# Tuning a minibinder against an Fe-S metabolism associated domain

The target is an Actinomycetes protein of the Fe-S metabolism associated domain subfamily, and its sequence here may represent a single domain. The binding site combines β-strands with neighboring helices and loops, presenting many nonpolar side chains among charged ones.

Target sequence: MPPSIPLALAEIIDDFQALEEKERLQLLLEFSRTLPPLPDRLANHLELLEQVVECQSPLFLTIEKADDGAVQLFFSAPAEAPTTRGFASVLYEGLNGRSVAEILAVPDDMPENSV

The starting minibinder, 93 residues long: GEDEDKFARVKVREDEDGYIVIYIFVPENVDEEELELYEYLANRIFTILFFLARRFFGDYEEEEDDDDRRERRDIFFFFFFPSNYFVIVVRRR

Predicted complex (target, then binder):
């Protein structure tokens, strides 16, 4: 049966599933610390947008699609929003480099027994 | 022709607590089919984010124990960009 969830994401989901709530927060905070920074070309654009945004904890996402269909994800979230950054980092680790088809195939309710 | 610089838009709904604003940047002069594709990608990614948050942290607010929590203090505004582009700002009560 073909997986609808990319392997990297499924492994991360398994890691969270195996932990209790307190440990899940700690793991999420570890992900928050590893979120790659934006390349300079994108950071400059984001800086201009932040002057317009009246949000204290915005999550920014830039998507670039390569000709071979690989999807590159670029997230940015402020340090004072570590849980948001953690989720962004989980998505980066789980989906970055996947194809359009793989990402679009991820189900909305991701069944627990398919992981 | 016109300025075809587009920032992809993501509409996000959280019911009672607020919304997270996600700004998605797309290449300049993206045709309509490709813009639609970026919107689908962004919506899928955002849906996954909220699903994971709910699955693994849906009861997490109990550990904060206060009636005034930090995640409830974010204030966001809805914004329109010129030229039919939308920036969705997540708002909290």
């Amino acid at each position: 049966m073909p997986p609808s969830i990319p392997l990297a994401l499924a492994e991360i989901i398994d890691d969270f599933q195996a932990l209790e709530e307190k440990e899940r927060l700690q793991l999420l905070l570890e992900f928050s610390r590893t979120l790659p920074p934006l390349p300079d070309r994108l950071a400059n654009h984001l800086e201009l947008l932040e002057q317009v945004v009246e949000c204290q904890s915005p999550l920014f996402l830039t998507i670039e699609k390569a000709d071979d269909g690989a999807v590159q994800l670029f997230f940015s979230a402020p340090a004072e929003a570590p849980t948001t950054r953690g989720f962004a980092s989980v998505l980066y680790e789980g989906l970055n480099g996947r194809s359009v088809a793989e990402i679009l195939a991820v189900p909305d309710d991701m069944p627990e027994n398919s992981v | 022709g016109e300025d075809e610089d587009k920032f992809a838009r993501v509409k996000v709904r959280e019911d009672e607590d607020g919304y997270i604003v996600i700004y998605i940047f797309v290449p300049e002069n993206v045709d309509e089919e490709e813009l639609e594709l970026y919107e689908y990608l962004a919506n899928r990614i955002f849906t996954i984010l909220f699903f994971l948050a709910r699955r693994f942290f849906g009861d997490y607010e109990e550990e904060e124990d206060d009636d005034d929590r930090r995640e409830r203090r974010d204030i966001f505004f809805f914004f329109f960009f010129p030229s039919n582009y939308f920036v969705i700002v997540v708002r909290r009560r």

All structures and changes in binding described here are computed predictions, with no measurement behind them. Each mutant is made from and compared with the baseline, the best design so far, and its substitutions are carried forward only if it ranks better. Substitutions always refer to the binder.

## F51V + Y60S + F77I

Binder Phe51 rests on target Asp109 and Met110, binder Tyr60 meets target Leu25, and binder Phe77 has no steady partner. The mutant ranks about level with the baseline. Val51 keeps both contacts, suggesting that a ring is unnecessary there. Ser60 loses the leucine, while Ile77 gains a backbone hydrogen bond with target Leu59.

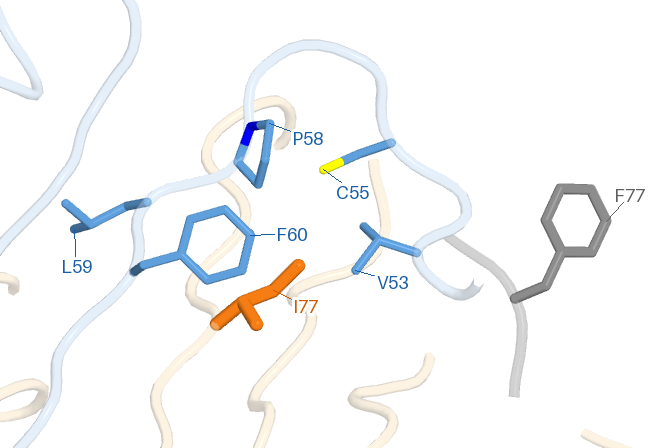
F77I near target Pro58 and Leu59, with the old binder overlaid on the new pose; the old side chain is gray, the new one orange and target residues blue. Here and below, any dashes link polar atoms that lie close in one sampled model; only those that persist from model to model count as bonds in the text.

## Y40H + F56Y + F79L

Binder Tyr40 grazes target Leu104, binder Phe56 lies against target Ile13, Phe16, Gln17 and Arg24, and binder Phe79 makes no lasting contact. Predicted binding is essentially unchanged. In a shifted pose, His40 settles against Leu104, and Tyr56 hydrogen-bonds to Gln17 but leaves Ile13, perhaps an even trade.

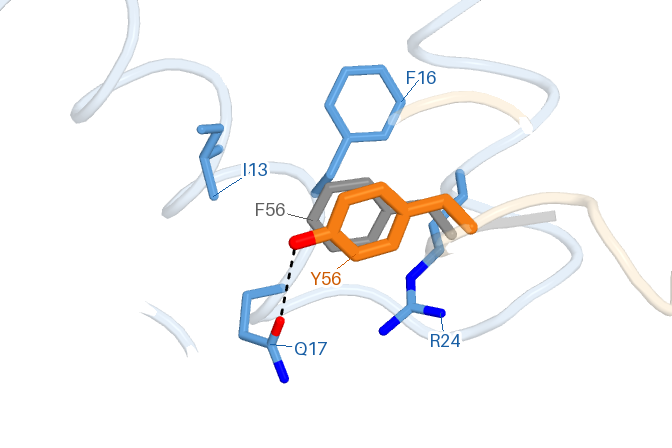
F56Y with target Ile13, Phe16, Gln17 and Arg24.

## E14L + G58P + D59N + D65E

Of these four binder residues, only Asp59 reaches the target, brushing its Glu21. The mutant is predicted to bind more tightly and becomes the baseline.

Asn59 forms a backbone hydrogen bond to Glu21. Removing a negative charge beside a glutamate may relieve repulsion, and Pro58 may stiffen the loop, though neither effect is isolated. The pose also shifts, and the binder's first strand now pairs with a target strand, including a backbone bond from binder Ala8 to target Ile63.

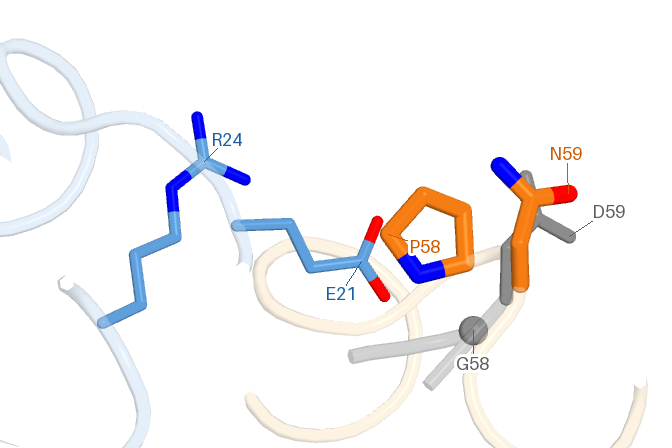
D59N and G58P beside target Glu21 and Arg24.

## L37I + R44V + I45E

On the binder's first helix, Leu37 contacts target Lys65 and Val100, while Arg44 forms a salt bridge with target Asp108, and Ile45 sits against target Leu61 and Leu73. This mutant is expected to be a far weaker binder, and it has no reliable pose. Burying a carboxylate among leucines is a likely cost, as is losing the salt bridge.

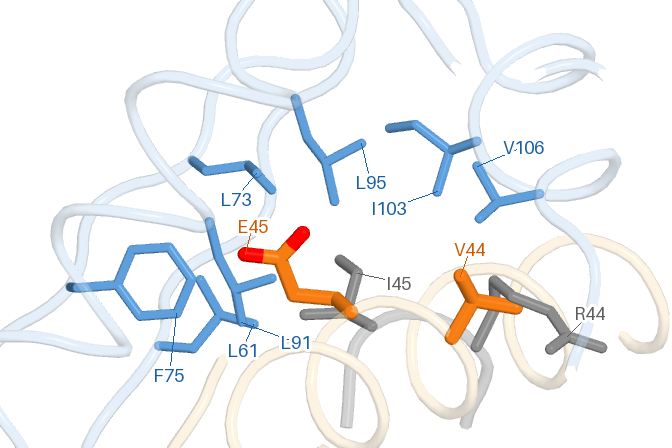
R44V and I45E overlaid on the earlier pose, near target Leu61, Leu73 and Ile103.

## V12L + F46I + L49M + F79Y

Binder Val12 pairs with the backbone of target Leu59. The binder's Phe46 covers target Leu59 and Leu61, and its Leu49 and Phe79 both touch target Phe87. The ranking hardly moves. Met49 adds Leu59 to its partners, but the pose shifts and the other three positions disengage. New contacts elsewhere, such as binder Tyr40 with target Leu104, may compensate.

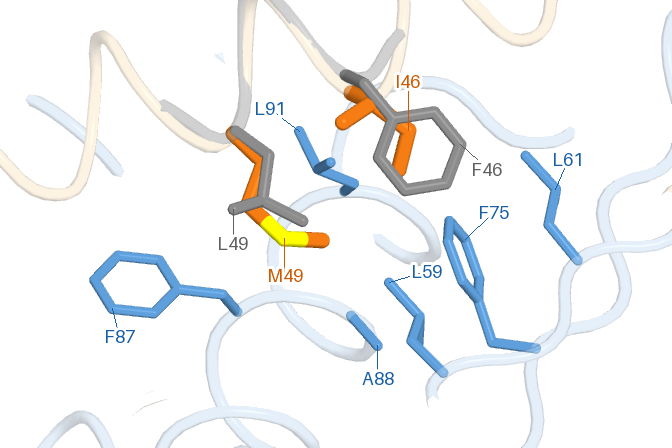
L49M and F46I among target Leu59, Leu61, Phe87 and Leu91.

## F46H + L52I + N59F

Binder Phe46 lies over target Leu59 and Leu61, binder Leu52 spans target Ile13, Phe87 and Met110, and binder Asn59 bonds to target Glu21. The modelled interaction gets weaker. As the pose moves, His46 and Phe59 lose steady contact and Ile52 retains only Phe87. Polar histidine probably suits the leucines poorly, although all three substitutions could contribute.

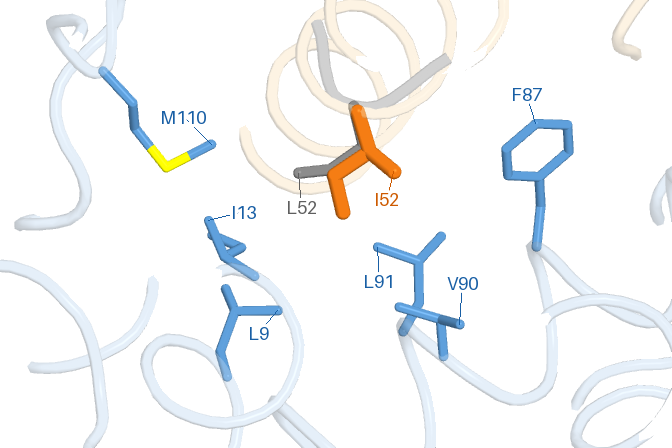
L52I with target Ile13, Phe87 and Met110.

## R13K + I45G + F57L

The binder's Arg13 touches target Cys55, its Ile45 meets target Leu61 and Leu73, and its Phe57 nestles among target Arg24, Leu25, Leu28 and Phe87. The mutant ranks far worse and cannot be placed with confidence. Glycine is a plausible culprit, since it both removes a nonpolar side chain and destabilizes helices.

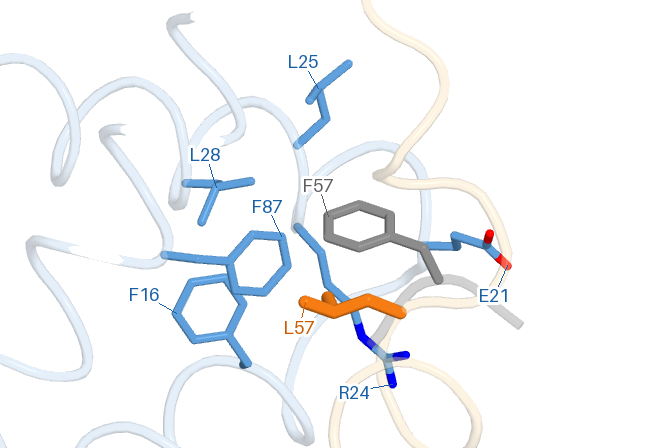
F57L overlaid on the earlier pose, near target Arg24, Leu25, Leu28 and Phe87.

## V10E + L41T + R55H

Binder Val10 pairs with target Leu61, binder Leu41 fits among target Ile63, Val100, Ile103 and Leu104, and binder Arg55 bonds to the backbone of target Met110. Together, the substitutions are expected to hurt. The pose shifts, Glu10 disengages, and Thr41 keeps only Ile103. Both polar replacements seem ill matched to these hydrophobic surfaces.

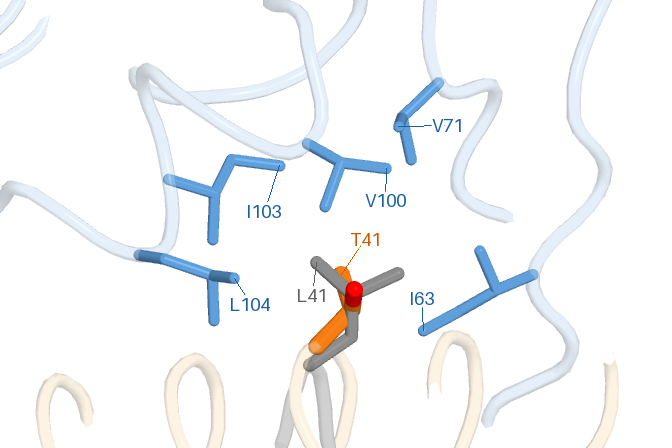
L41T with target Ile63, Val100, Ile103 and Leu104.

## R9N + K11A + L37E

The binder's Arg9 leans on target Leu49, its Lys11 on target Phe60, and its Leu37 on target Lys65 and Val100. The modelled interaction gets stronger, and all three substitutions enter the baseline.

Asn9 hydrogen-bonds to target His45 and Thr62, while binder Ala11 makes only light contact. Glu37 forms a salt bridge with Lys65 and still touches Val100. Charge pairing and a closer fit of shorter strand side chains may both contribute.

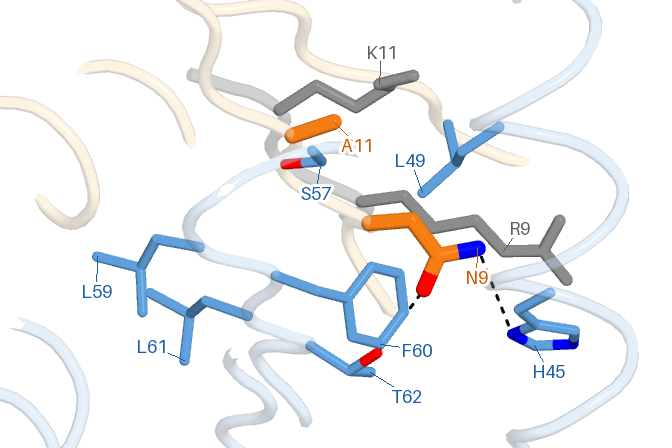
R9N and K11A facing target His45, Leu49, Phe60 and Thr62.

## A8Y + F25I + I45Y + A53K

Binder Ala8 pairs with target Ile63. The binder's Phe25 touches target Leu49 and Val52, its Ile45 meets target Leu61 and Leu73, and its Ala53 abuts target Phe87. Much weaker binding is predicted.

Tyr45 actually reaches more target residues, but binder Asn9 loses target His45, and binder Phe46 loses target Leu59. The added bulk may disturb the surrounding fit, so extra contacts need not mean a better design.

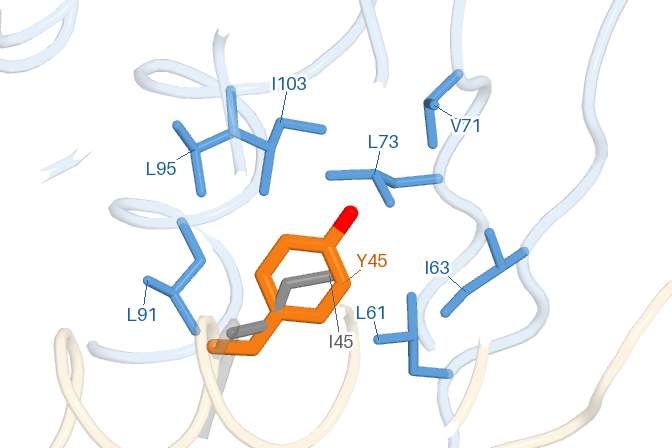
I45Y among target Leu61, Ile63, Leu73, Leu95 and Ile103.

## A8F + Y60W + F79V

Binder Ala8 bonds to the backbone of target Ile63, binder Tyr60 skims target Glu21, and binder Phe79 now meets target Thr84. This combination ranks worse. Phe8 preserves the backbone bond and Trp60 reaches target Leu25, whereas binder Val79 loses contact. That loss may matter, but the contacts offer no clear explanation.

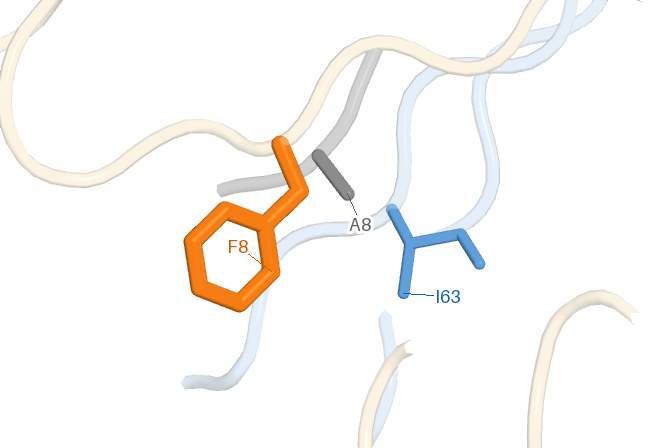
A8F beside target Ile63.

## N9Q + L49R + R55I + F57Y

The binder's Asn9 bonds to target His45 and Thr62, and its Arg55 to the backbone of target Met110 and Pro111. Binder Leu49 and Phe57 both contact target Phe87. Little change in binding is expected.

Gln9 keeps the Thr62 bond, Ile55 moves to target Gln17 and Arg24, and binder Arg49 and Tyr57 remain against Phe87. Arginine's long aliphatic stem may stand in for leucine.

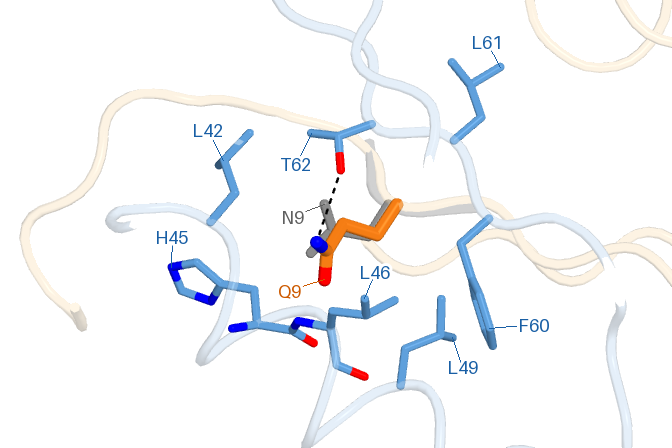
N9Q near target His45 and Thr62.

## V12A + Y38K + F56G + F76M

Binder Val12 pairs with target Leu59, and binder Tyr38 lies on target Ile63 and Lys65. The binder's Phe56 and Phe76 share target Phe87, with the former also reaching target Ile13 and Phe16. The mutant is predicted to bind far more weakly.

Ala12, Gly56 and Met76 all disengage in a shifted pose, and binder Ala8 loses its strand pairing. Removing several aromatic surfaces at once probably costs too much packing.

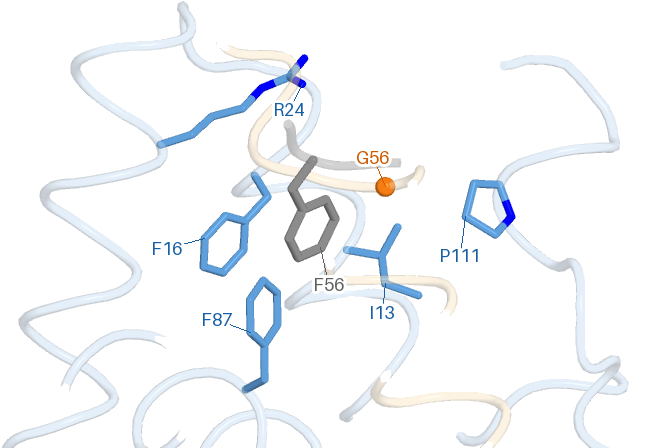
F56G with target Ile13, Phe16, Arg24 and Phe87.

## R13K + Y38F + I48G

The binder's Arg13 contacts target Cys55, its Tyr38 covers target Ile63 and Lys65, and its Ile48 meets target Leu91 and Val106. The modelled interaction stays about as strong. Lys13 and Phe38 preserve their contacts. Gly48 gives up most of its own, but binder Leu52 picks up target Val90 and Leu91, possibly making up the loss.

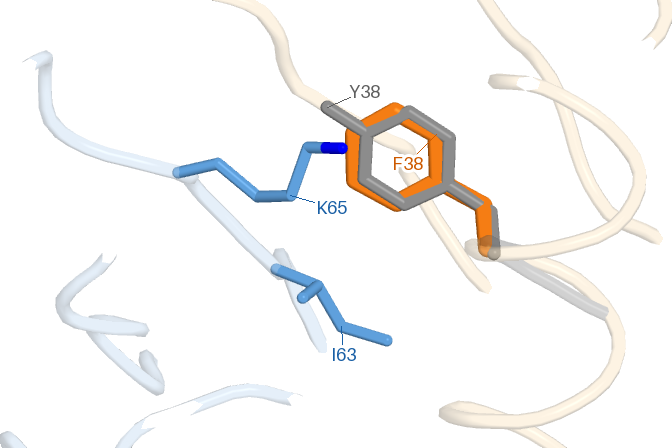
Y38F against target Ile63 and Lys65.

## L41F + F46I + F51M

Binder Leu41 occupies the patch around target Ile63 and Val100, binder Phe46 covers target Leu59 and Leu61, and binder Phe51 meets target Asp109 and Met110. The result is expected to be a weaker binder.

Phe41 additionally reaches target Val71, yet binder Glu37 loses its salt bridge and Ile46 scarcely reaches Leu61. Crowding at position 41 is plausible, especially as F46I appears in an earlier neutral mutant.

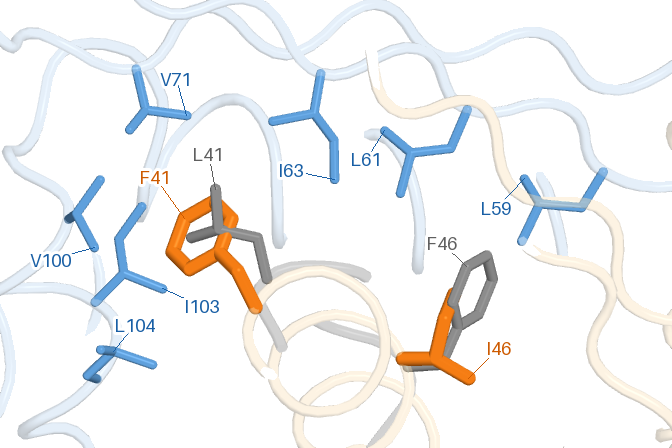
L41F and F46I with target Leu59, Leu61, Ile63, Val71 and Val100.

## V10T + R13Q + F25R

The binder's Val10 pairs with target Leu61, its Arg13 touches target Cys55, and its Phe25 rests on target Leu49 and Val52. The mutant ranks below the baseline. Thr10 and Gln13 disengage, and the binder's second strand takes over, with Arg25 bonding to the backbone of target Leu61 and Ile63. This alternative pairing appears less favorable.

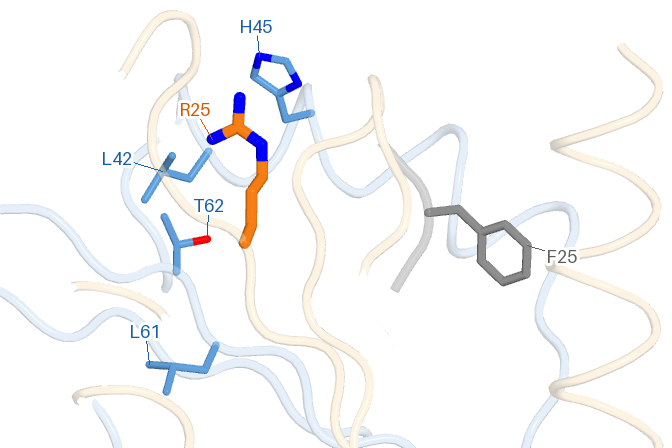
F25R near target His45, Leu61 and Thr62, with the old binder overlaid on the new pose.

## L41W + F46R + F51R

Binder Leu41 and Phe46 cover nonpolar residues that include target Leu59, Leu61 and Ile63, while binder Phe51 lies by target Asp109 and Met110. Predicted binding falls sharply, and no dependable pose emerges. Tryptophan is probably too large for position 41, and Arg46 would bring a charge against leucines.

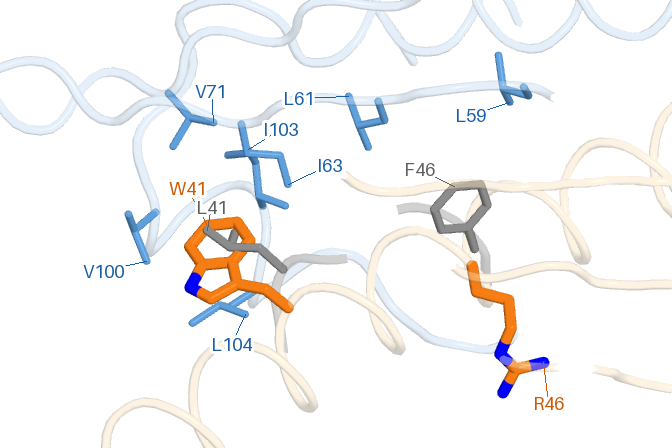
L41W and F46R with target Leu59, Leu61, Ile63 and Val100.

## K6R + Y23F + A53S + P58T

Binder Lys6 and Pro58 make only glancing contacts, whereas binder Tyr23 and Ala53 touch target Val53 and Phe87, respectively. These substitutions are expected to hurt. Again the second strand takes over, with binder Phe23 pairing with target Leu59 and Leu61 as binder Ala8 lets go. Why such modest changes move the pose is unclear.

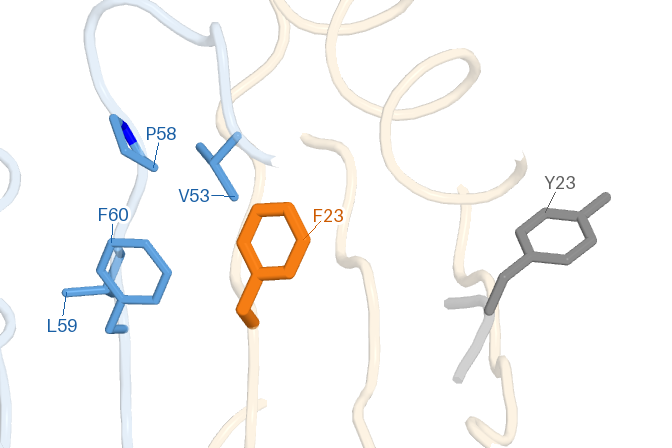
Y23F near target Val53, Pro58, Leu59 and Phe60, with the old binder overlaid on the new pose.

## F7Y + F25E + L49M

Binder Phe7 contacts target His45 and Glu64, and binder Phe25 contacts target Leu49 and Val52. The binder's own Leu49 touches target Phe87 and Leu91. The mutant is expected to be a stronger binder and replaces the baseline.

Tyr7 hydrogen-bonds to His45 as binder Asn9 releases it, and Glu25 keeps only slight contact. Flexible Met49 extends to target Leu59, Phe75 and Ala88, while binder Phe77 and Phe78 gain contacts. Fuller packing may help, but L49M also occurs in a neutral mutant, so credit belongs to the combination.

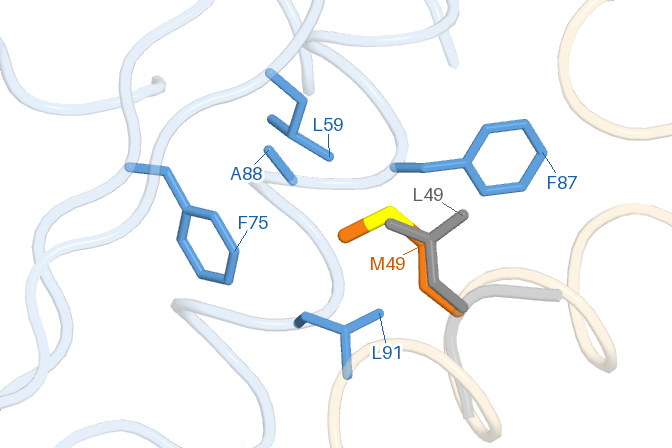
L49M among target Leu59, Phe75, Phe87, Ala88 and Leu91.

## The resulting design and what the target favors

This last mutant is the best design overall and ranks far better than the start, with a confidently predicted interface. It carries E14L + G58P + D59N + D65E, then R9N + K11A + L37E, then F7Y + F25E + L49M.

Final sequence: GEDEDKYANVAVRLDEDGYIVIYIEVPENVDEEELEEYEYLANRIFTIMFFLARRFFPNYEEEEEDDDRRERRDIFFFFFFPSNYFVIVVRRR

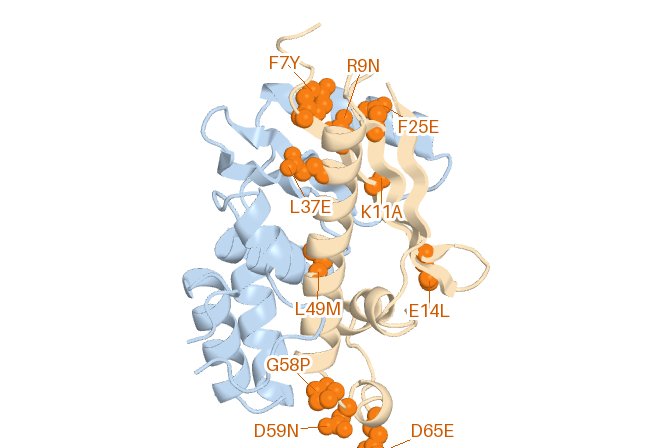
The final complex, with the target pale blue, the binder pale orange and side chains that differ from the start as orange spheres.

Because substitutions come in groups, preferences at single positions are inferences. The predictions favor a first strand that pairs binder Ala8, Val10 and Val12 with target Ile63, Leu61 and Leu59. Alongside it they favor a hydrophobic face on the binder: medium aliphatic residues at 41 and 45, phenylalanine at 46, a flexible chain at 49, alanine at 53, and aromatic rings at 56 and 57.

Around this core, they favor matched polar groups. Binder Tyr7 and Asn9 bond to target His45 and Thr62, binder Glu37 and Arg44 complement target Lys65 and Asp108, and neutral binder Asn59 meets target Glu21.

Binder positions 48 and 51 can tolerate smaller residues. The changes to avoid are those seen in poorer-ranking mutants: aromatic bulk at 8, 41 or 45, polar side chains at 10, 41, 45 or 46, and glycine at 45 or 56.